Antibody Fv design against a Pseudomonadota response regulator

Target, a response regulator or possibly one domain of it: MNATSSPRQDRIVVVDDDARIRDLLRRYLTQEGFDVLLAEDAKALARLQTRETIDLIVLDLMLPGKDGLSICR

Starting Fv, heavy and light variable domains: VH: QVQLLQSGAELVRPGSSVKISCKASGYTFTSHLIHWVKQRPGQGLEWIGQIDPSRGFTHYNGNFRDKATLTADKSSSTAYMHLSSLTSEDSAVYFCARLYTVKEDFDYWGQGTLVTVSA VL: DIQMTQSPASLSVSVGETVTITCRASENIDDELIWYQQKQGKSPQLLVYAASKLADGVPSRFSGSGSGTQYSLKINSLQSEDFGSYYCQHIENPPLTFGAGTKLEIK

A model of the two together, with the target as the first chain:
Amino acid sequence: MNATSSPRQDRIVVVDDDARIRDLLRRYLTQEGFDVLLAEDAKALARLQTRETIDLIVLDLMLPGKDGLSICR
Amino acid sequence: QVQLLQSGAELVRPGSSVKISCKASGYTFTSHLIHWVKQRPGQGLEWIGQIDPSRGFTHYNGNFRDKATLTADKSSSTAYMHLSSLTSEDSAVYFCARLYTVKEDFDYWGQGTLVTVSA
Amino acid sequence: DIQMTQSPASLSVSVGETVTITCRASENIDDELIWYQQKQGKSPQLLVYAASKLADGVPSRFSGSGSGTQYSLKINSLQSEDFGSYYCQHIENPPLTFGAGTKLEIK
Repeated sequence: MNATSSPRQDRIVVVDDDARIRDLLRRYLTQEGFDVLLAEDAKALARLQTRETIDLIVLDLMLPGKDGLSICR
Repeated sequence: QVQLLQSGAELVRPGSSVKISCKASGYTFTSHLIHWVKQRPGQGLEWIGQIDPSRGFTHYNGNFRDKATLTADKSSSTAYMHLSSLTSEDSAVYFCARLYTVKEDFDYWGQGTLVTVSA
Repeated sequence: DIQMTQSPASLSVSVGETVTITCRASENIDDELIWYQQKQGKSPQLLVYAASKLADGVPSRFSGSGSGTQYSLKINSLQSEDFGSYYCQHIENPPLTFGAGTKLEIK
């Protein structure tokens, strides 16, 4: 019996310094059934990592040259 | 009611290892981080590290990176800390804790596990 | 790593007095500071989070203040149940280091 693993929404952190991109991804991912957290930079991400369980990190515009999909390091 | 229940006291010899358990109840185990803290007798608190029990991601204090290994078993709602190559400096009370989060303004601590390393 | 310098290491005071404990962070921690109380033989307990917000059930004689690198915990009109040890901890980024602690003793 798996009583302690009640399904919860997977929690995704969107990391991007552009608030429009953060809001766009938040809306899209929320519609897809995820619990979404936002971070504007690496410092904000580090804070979240010490406080929240996180299943996936989506990095956009945090690295020189946008390298597409940087998922869960 | 949230509870973190730790395994009992350990008396061990130098050079050996020990594994301390921290069983969580009263909440969804995978929804909160578990932190581990050391307190030597009459001394202050020292953060060892944390584990995300959903994915097994860990962060360690550098002082403990070669000493402590954190794991979690989702099926038993239990977090573990393995301490290796024990010395007298490892004699301490060890706590597991579910600390403050952005969503909640309270914490829960285990009762502590005394480890005594005796030559 | 962010270092936390807590002072004083100990205080000997009487019931009814007001005490102030300080923590200095080696770099800005943006109010990501927690205060704990630990009574002899017990686990630590949350008193203050976000530098200045009282946890549920904490008496109003406790207050936290500060910003940047300088933070304080104040206990007004000390009660007999307030004796014990107090610790600050930053939670800005790992490692989440503690101050060395302040032992508050009855004079």

The site covered a target helix bearing Lys43, Arg47, Gln49, Thr50 and Arg51, the following loop from Glu52 to Asp55, and residues near the N-terminus such as Arg8. The light chain mainly faced the helix, and the heavy chain mainly the loop. Antibody residues are marked heavy or light and numbered sequentially along each chain; all others are the target's. Structures and binding effects alike were computed, not measured, and may be mistaken. Each candidate was built from, and compared with, the best design so far.

1. Heavy Phe57→Tyr came with light Glu32→Leu. The phenylalanine had grazed target Ile54, while the glutamate had lain against Arg47 and salt-bridged Arg51. Predicted binding was unchanged, so the starting design stayed. In a shifted pose, the tyrosine packed against target Ile57 and the leucine only brushed Arg51. New packing may have offset the lost charge pair.

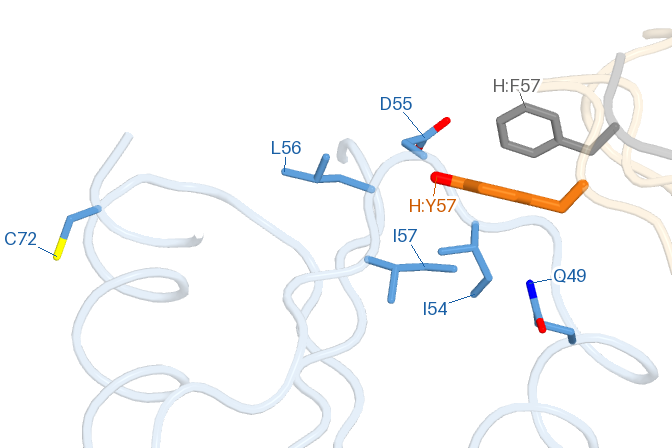
Heavy Phe57→Tyr near target Ile54, Asp55 and Ile57, with the old side chain gray, the new one orange and target residues blue. The close-ups each come from a single predicted structure, whose polar contacts are dashed; the discussion ignores those that don't recur across predictions.

2. Heavy Asp52→Leu was paired with heavy Phe57→Tyr. In CDR-H2, the aspartate had rested on target Thr53 and hydrogen-bonded to the Ile54 backbone, which residue the phenylalanine skimmed. The calculation disfavored the pair, and it was dropped. No reliable pose emerged. Since the tyrosine had been tolerated in candidate 1, suspicion fell on leucine, whose side chain cannot hydrogen-bond.

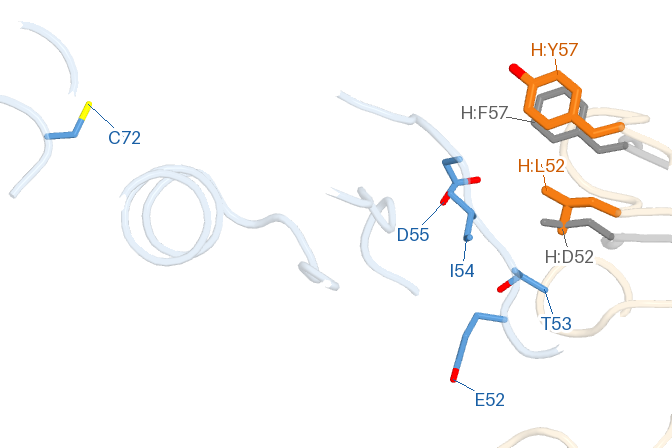
Heavy Asp52→Leu and Phe57→Tyr beside target Thr53, Ile54 and Asp55.

3. Heavy Thr30→Ala and heavy Arg55→Tyr replaced a residue whose backbone bonded to target Arg8 and another that salt-bridged Asp55. The pair was predicted to be neutral and was not kept. Alanine made only glancing contacts, but tyrosine hydrogen-bonded to target Asp55, perhaps standing in for the salt bridge.

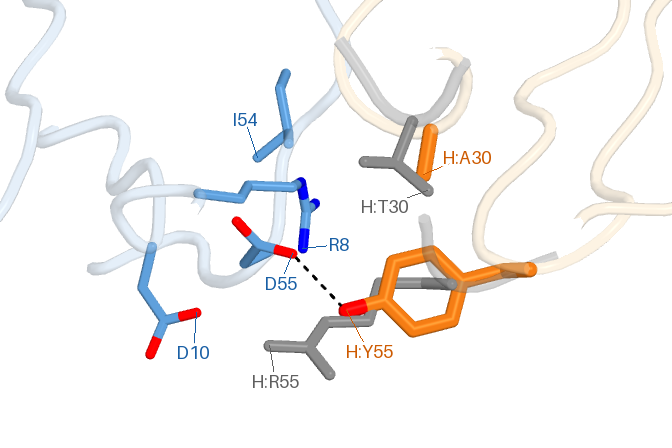
Heavy Arg55→Tyr and Thr30→Ala with target Arg8, Asp10 and Asp55.

4. Heavy Tyr100→Pro altered a CDR-H3 residue with no consistent target contact. Predicted affinity held level, and the change was set aside. The pose was too uncertain to interpret.

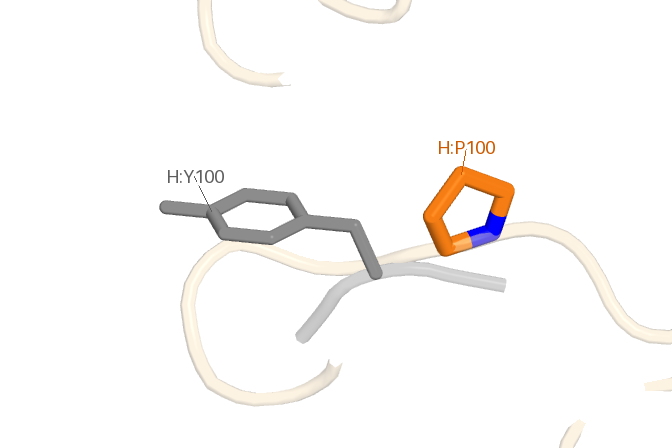
Heavy Tyr100→Pro, with no target residue close enough to draw.

5. Heavy Pro53→Val changed a CDR-H2 residue in marginal contact with target Thr53. Predicted binding was unchanged, and proline stayed. Valine reached Thr53 just as lightly, suggesting that neither side chain contributed much.

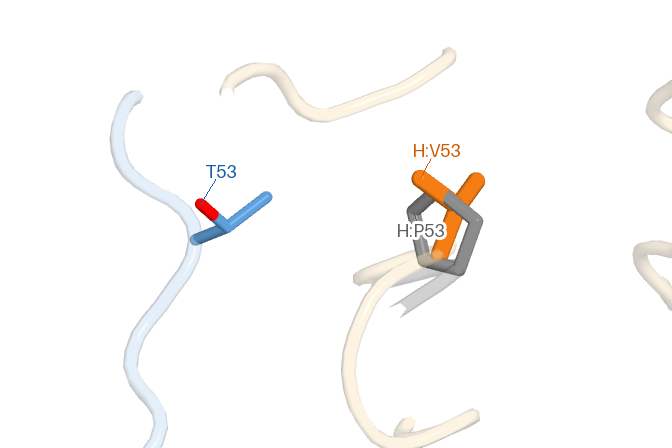
Heavy Pro53→Val next to target Thr53.

6. Heavy Asp52→Glu was combined with light Asn93→Asp. The aspartate had contacted target Thr53 and the Ile54 backbone; the asparagine had grazed Ala46 and Thr50. This candidate was predicted to bind more weakly and was discarded. Its pose was unreliable. Glutamate may have been too long for the backbone bond, though the added light-chain charge could also have been responsible.

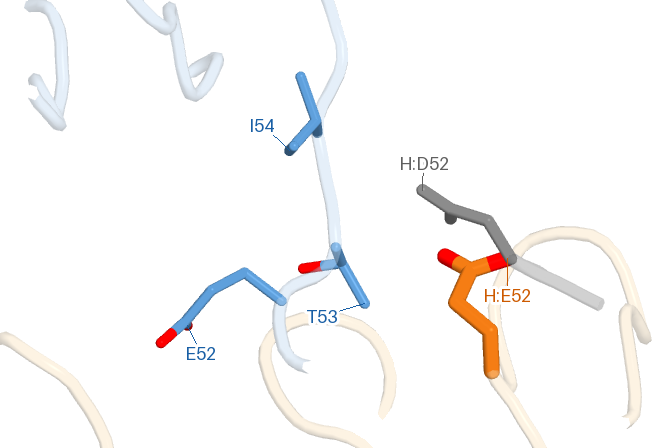
Heavy Asp52→Glu near target Glu52, Thr53 and Ile54.

7. Heavy Thr30→Glu accompanied heavy Val102→Ala. The threonine had bonded through its backbone to target Arg8, and the valine had packed on Glu52 and made a backbone hydrogen bond to it. The calculation was indifferent, and neither was kept. Glutamate preserved the Arg8 bond, which needs no particular side chain. Alanine lost steady contact, and the structure did not explain why that cost so little.

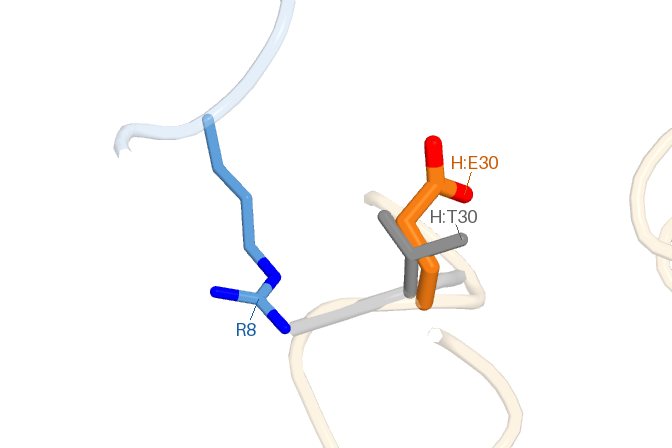
Heavy Thr30→Glu beside target Arg8.

8. Heavy Thr28→Leu changed a CDR-H1 residue that skimmed target Thr4 and Ser6. It was predicted to be neutral and was left out. Leucine packed against target Arg8, but this peripheral contact apparently added little.

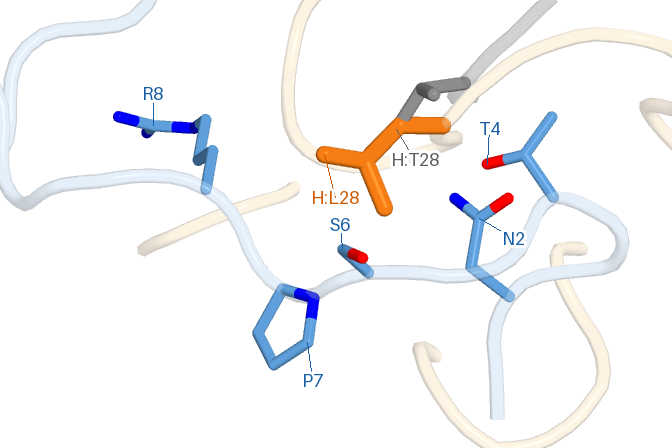
Heavy Thr28→Leu near target Thr4, Ser6 and Arg8.

9. Heavy Phe29→Tyr added a hydroxyl to a ring that just reached target Thr4. Predicted affinity stayed about the same, so phenylalanine remained. Tyrosine found no lasting partner on the target, consistent with a minor role in binding.

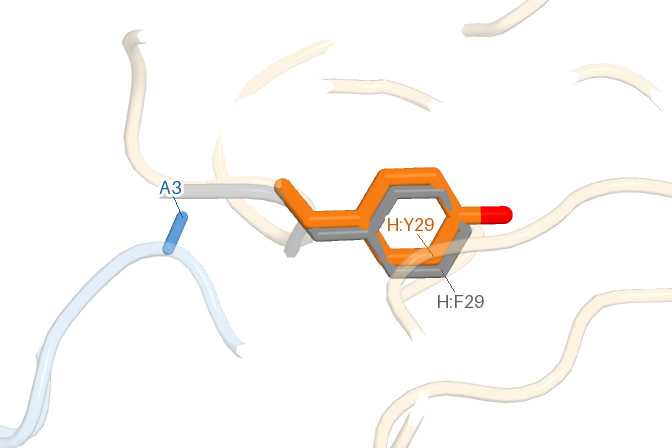
Heavy Phe29→Tyr near target Ala3.

10. Light Asp30→Trp came with light Ile91→Gln. The aspartate had salt-bridged target Lys43 and Arg47, while the isoleucine had packed on Arg51 and bonded to it through the backbone. Predicted binding was unchanged, and the starting design stood. With no dependable pose, this was weak evidence that those salt bridges were dispensable.

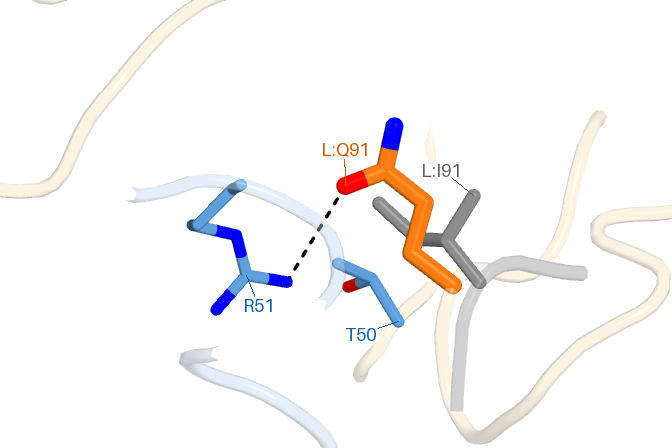
Light Ile91→Gln beside target Thr50 and Arg51.

11. Light Pro94→Leu changed a CDR-L3 residue resting on target Thr50. Predicted affinity rose sharply, and this became the best design so far. Leucine also packed on Thr50. Elsewhere, heavy His35 bonded to the target's Thr50 backbone and heavy Tyr100 engaged Arg51, while heavy Asp52 lost its bond to Ile54. Those new contacts had also appeared in neutral candidate 5, so they were an insufficient explanation. More likely, leucine fitted the helix surface better or removing proline let the loop settle.

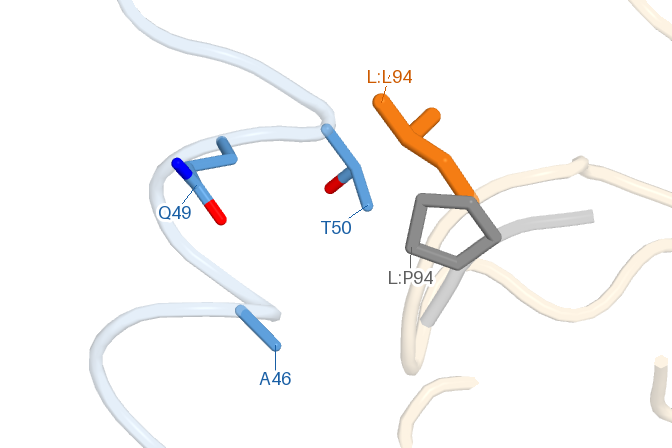
Light Pro94→Leu against target Ala46, Gln49 and Thr50.

12. Heavy Asp52→Asn was paired with light Ile91→Asp. The heavy aspartate now lay on target Thr53, close to the like-charged Asp55; the isoleucine packed on Arg51 and made a backbone bond to Thr50. Predicted binding was improved, and both changes were carried forward. Asparagine hydrogen-bonded to target Asp55 and the Ile54 backbone. Light Asp91 salt-bridged Arg51 and made backbone bonds to Thr50 and Arg51. Relieving a repulsion and adding a charge pair could each have helped, but their shares were not separated.

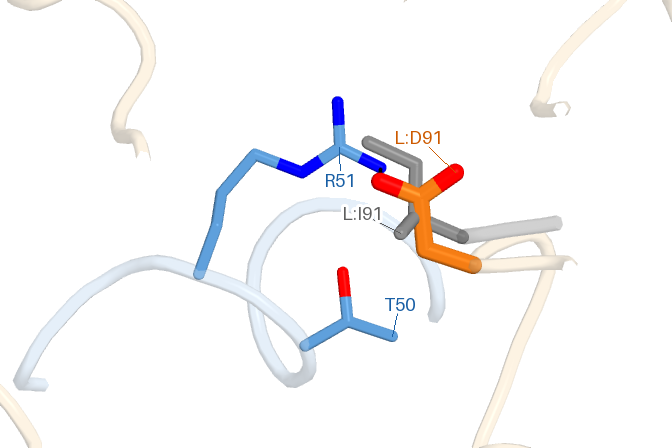
Light Ile91→Asp with target Thr50 and Arg51.

13. Heavy Tyr100→Glu and heavy Thr101→Leu changed neighbors in CDR-H3. The tyrosine had hydrogen-bonded to target Arg51, and the threonine had brushed Arg51 and Glu52. The pair was predicted to be deleterious and was dropped. Neither new residue held a contact, despite glutamate's potential to pair with arginine. Heavy Val102 also let go of target Glu52, suggesting a disturbed loop.

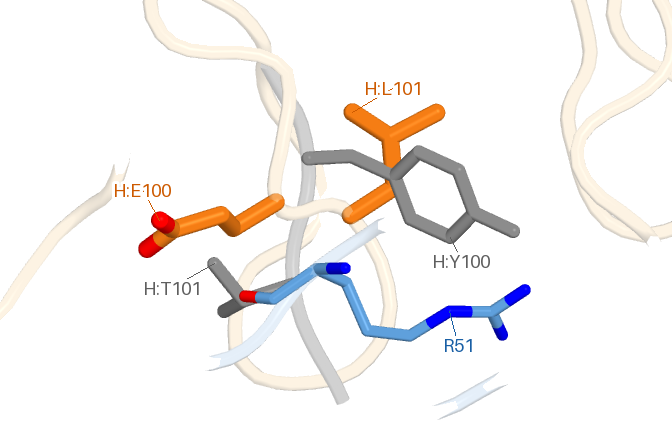
Heavy Tyr100→Glu and Thr101→Leu near target Arg51, with the old binder laid onto the new pose.

14. Heavy Arg55→Tyr came with heavy Phe57→Leu. The arginine had salt-bridged target Asp10 and Asp55, and the phenylalanine had packed on Asp55. Predicted affinity fell, so neither was kept. Tyrosine still lay against target Asp55, but leucine lost contact and heavy Asn52 lost its hydrogen bonds. The ring at heavy 57 may have helped hold CDR-H2 in place.

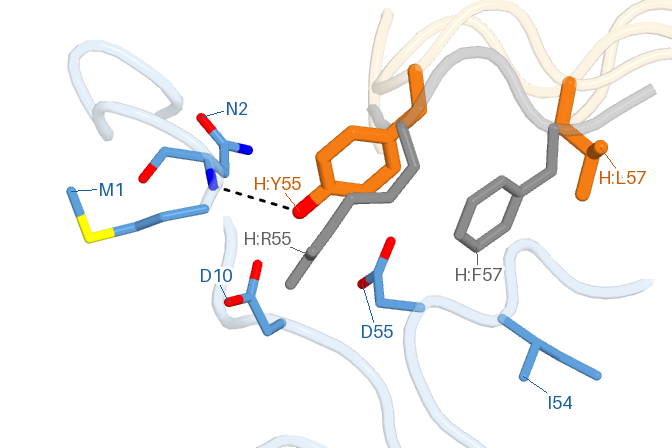
Heavy Arg55→Tyr and Phe57→Leu near target Asp10, Ile54 and Asp55.

15. Heavy Ser31→Tyr accompanied heavy Tyr100→Gln. The serine's backbone had bonded to target Thr53, and the tyrosine had bonded to Arg51. Predicted binding was unchanged, and the pair was set aside. Heavy Tyr31 kept the backbone bond and packed on target Arg8, while glutamine only grazed Arg51. The effects may have cancelled, or both been small.

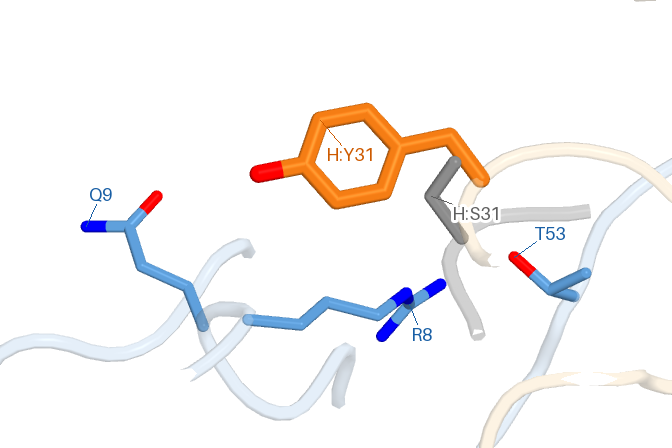
Heavy Ser31→Tyr with target Arg8, Gln9 and Thr53.

16. Heavy Asn52→Arg was combined with heavy Ser54→Glu. The asparagine had bonded to target Asp55 and the Ile54 backbone, and the serine to Arg8. The calculation strongly disfavored this candidate, which was discarded. Arginine salt-bridged target Asp55 but came near the like-charged Arg8, and glutamate merely brushed Ser6. Heavy Arg55 lost its bridge to Asp10 and, like heavy Phe57, its packing on Asp55. The longer, charged side chains probably disrupted the loop's fit.

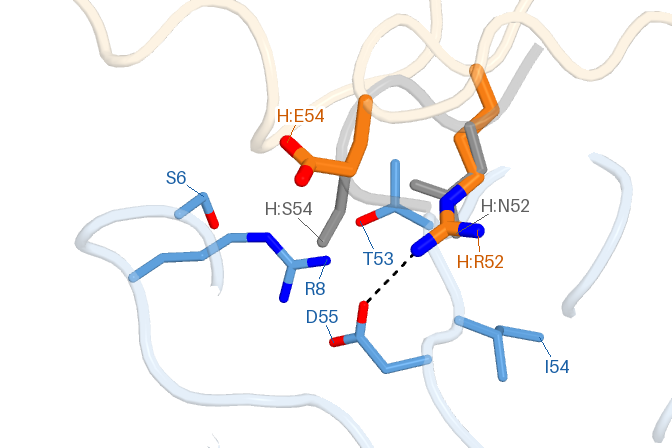
Heavy Asn52→Arg and Ser54→Glu among target Ser6, Arg8, Thr53 and Asp55.

17. Heavy Arg55→Tyr was paired with light Glu92→Met. The arginine had salt-bridged target Asp10 and Asp55, and the glutamate Arg47. The pair was predicted to be neutral and was not adopted. Tyrosine packed on both aspartates and hydrogen-bonded to Asp10, while methionine only skimmed the helix. Tyrosine again seemed an adequate substitute, pointing toward heavy Leu57 as the problem in candidate 14.

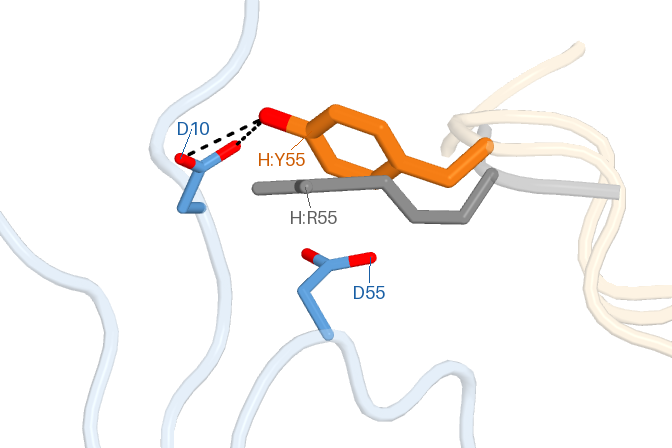
Heavy Arg55→Tyr against target Asp10 and Asp55.

18. Heavy Ser54→Gly and heavy Tyr100→Pro replaced residues that hydrogen-bonded to target Arg8 and Arg51, respectively. The candidate was predicted to bind more tightly, and both changes were kept. Glycine had no steady contact and proline only grazed Arg51, although light Glu92 gained packing on Arg47. Contacts did little to explain the gain. Loop shape may have mattered, since glycine permits tight turns and proline restricts motion. Proline alone had been neutral in candidate 4, but on a different background.

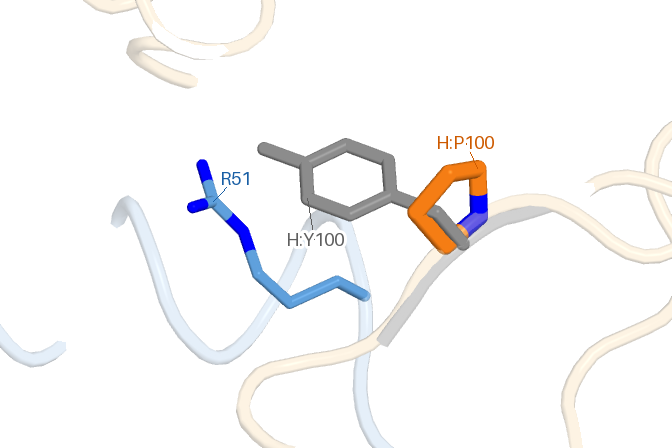
Heavy Tyr100→Pro near target Arg51.

Candidate 18 was the best design overall, with a confidently modelled interface and predicted binding far above the start. It carried heavy Asp52→Asn, Ser54→Gly and Tyr100→Pro, and light Ile91→Asp and Pro94→Leu.

Final sequence: VH: QVQLLQSGAELVRPGSSVKISCKASGYTFTSHLIHWVKQRPGQGLEWIGQINPGRGFTHYNGNFRDKATLTADKSSSTAYMHLSSLTSEDSAVYFCARLPTVKEDFDYWGQGTLVTVSA VL: DIQMTQSPASLSVSVGETVTITCRASENIDDELIWYQQKQGKSPQLLVYAASKLADGVPSRFSGSGSGTQYSLKINSLQSEDFGSYYCQHDENLPLTFGAGTKLEIK

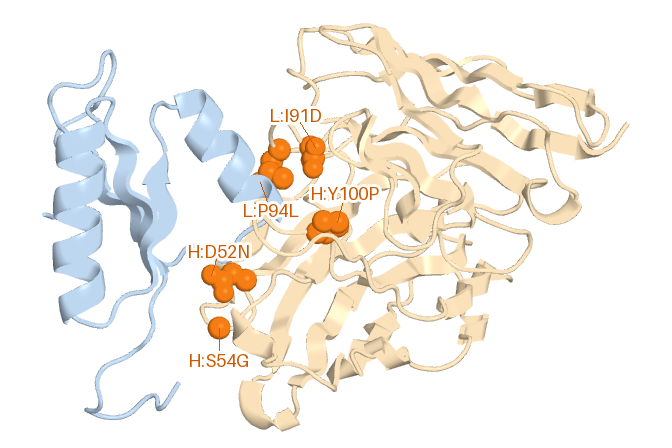
The whole final complex, target pale blue and binder pale orange, with side chains that differ from the start as orange spheres.

On the target helix, the predictions favored hydrophobic packing around Gln49 and Thr50. Leucine at light 94, alongside light Leu96, gave the only gain traced to a single change. They also favored a design with acidic light residues 30, 32, 91 and 92 facing Lys43, Arg47 and Arg51, although positions 30, 32 and 92 each lost their charge in a neutral pair.

On the target loop, the predictions favored a compact, uncharged hydrogen-bonding residue at heavy 52, arginine or tyrosine at heavy 55, and an aromatic ring at heavy 57. Heavy Leu33 and Val102 supplied packing around Arg51 and Glu52, and glycine at heavy 54 was favored together with proline at heavy 100. Added packing on target Arg8 brought no predicted gain. The changes to avoid, all seen only in pairs, were leucine, glutamate or arginine at heavy 52, glutamate at heavy 54, leucine at heavy 57, and heavy Glu100 with Leu101.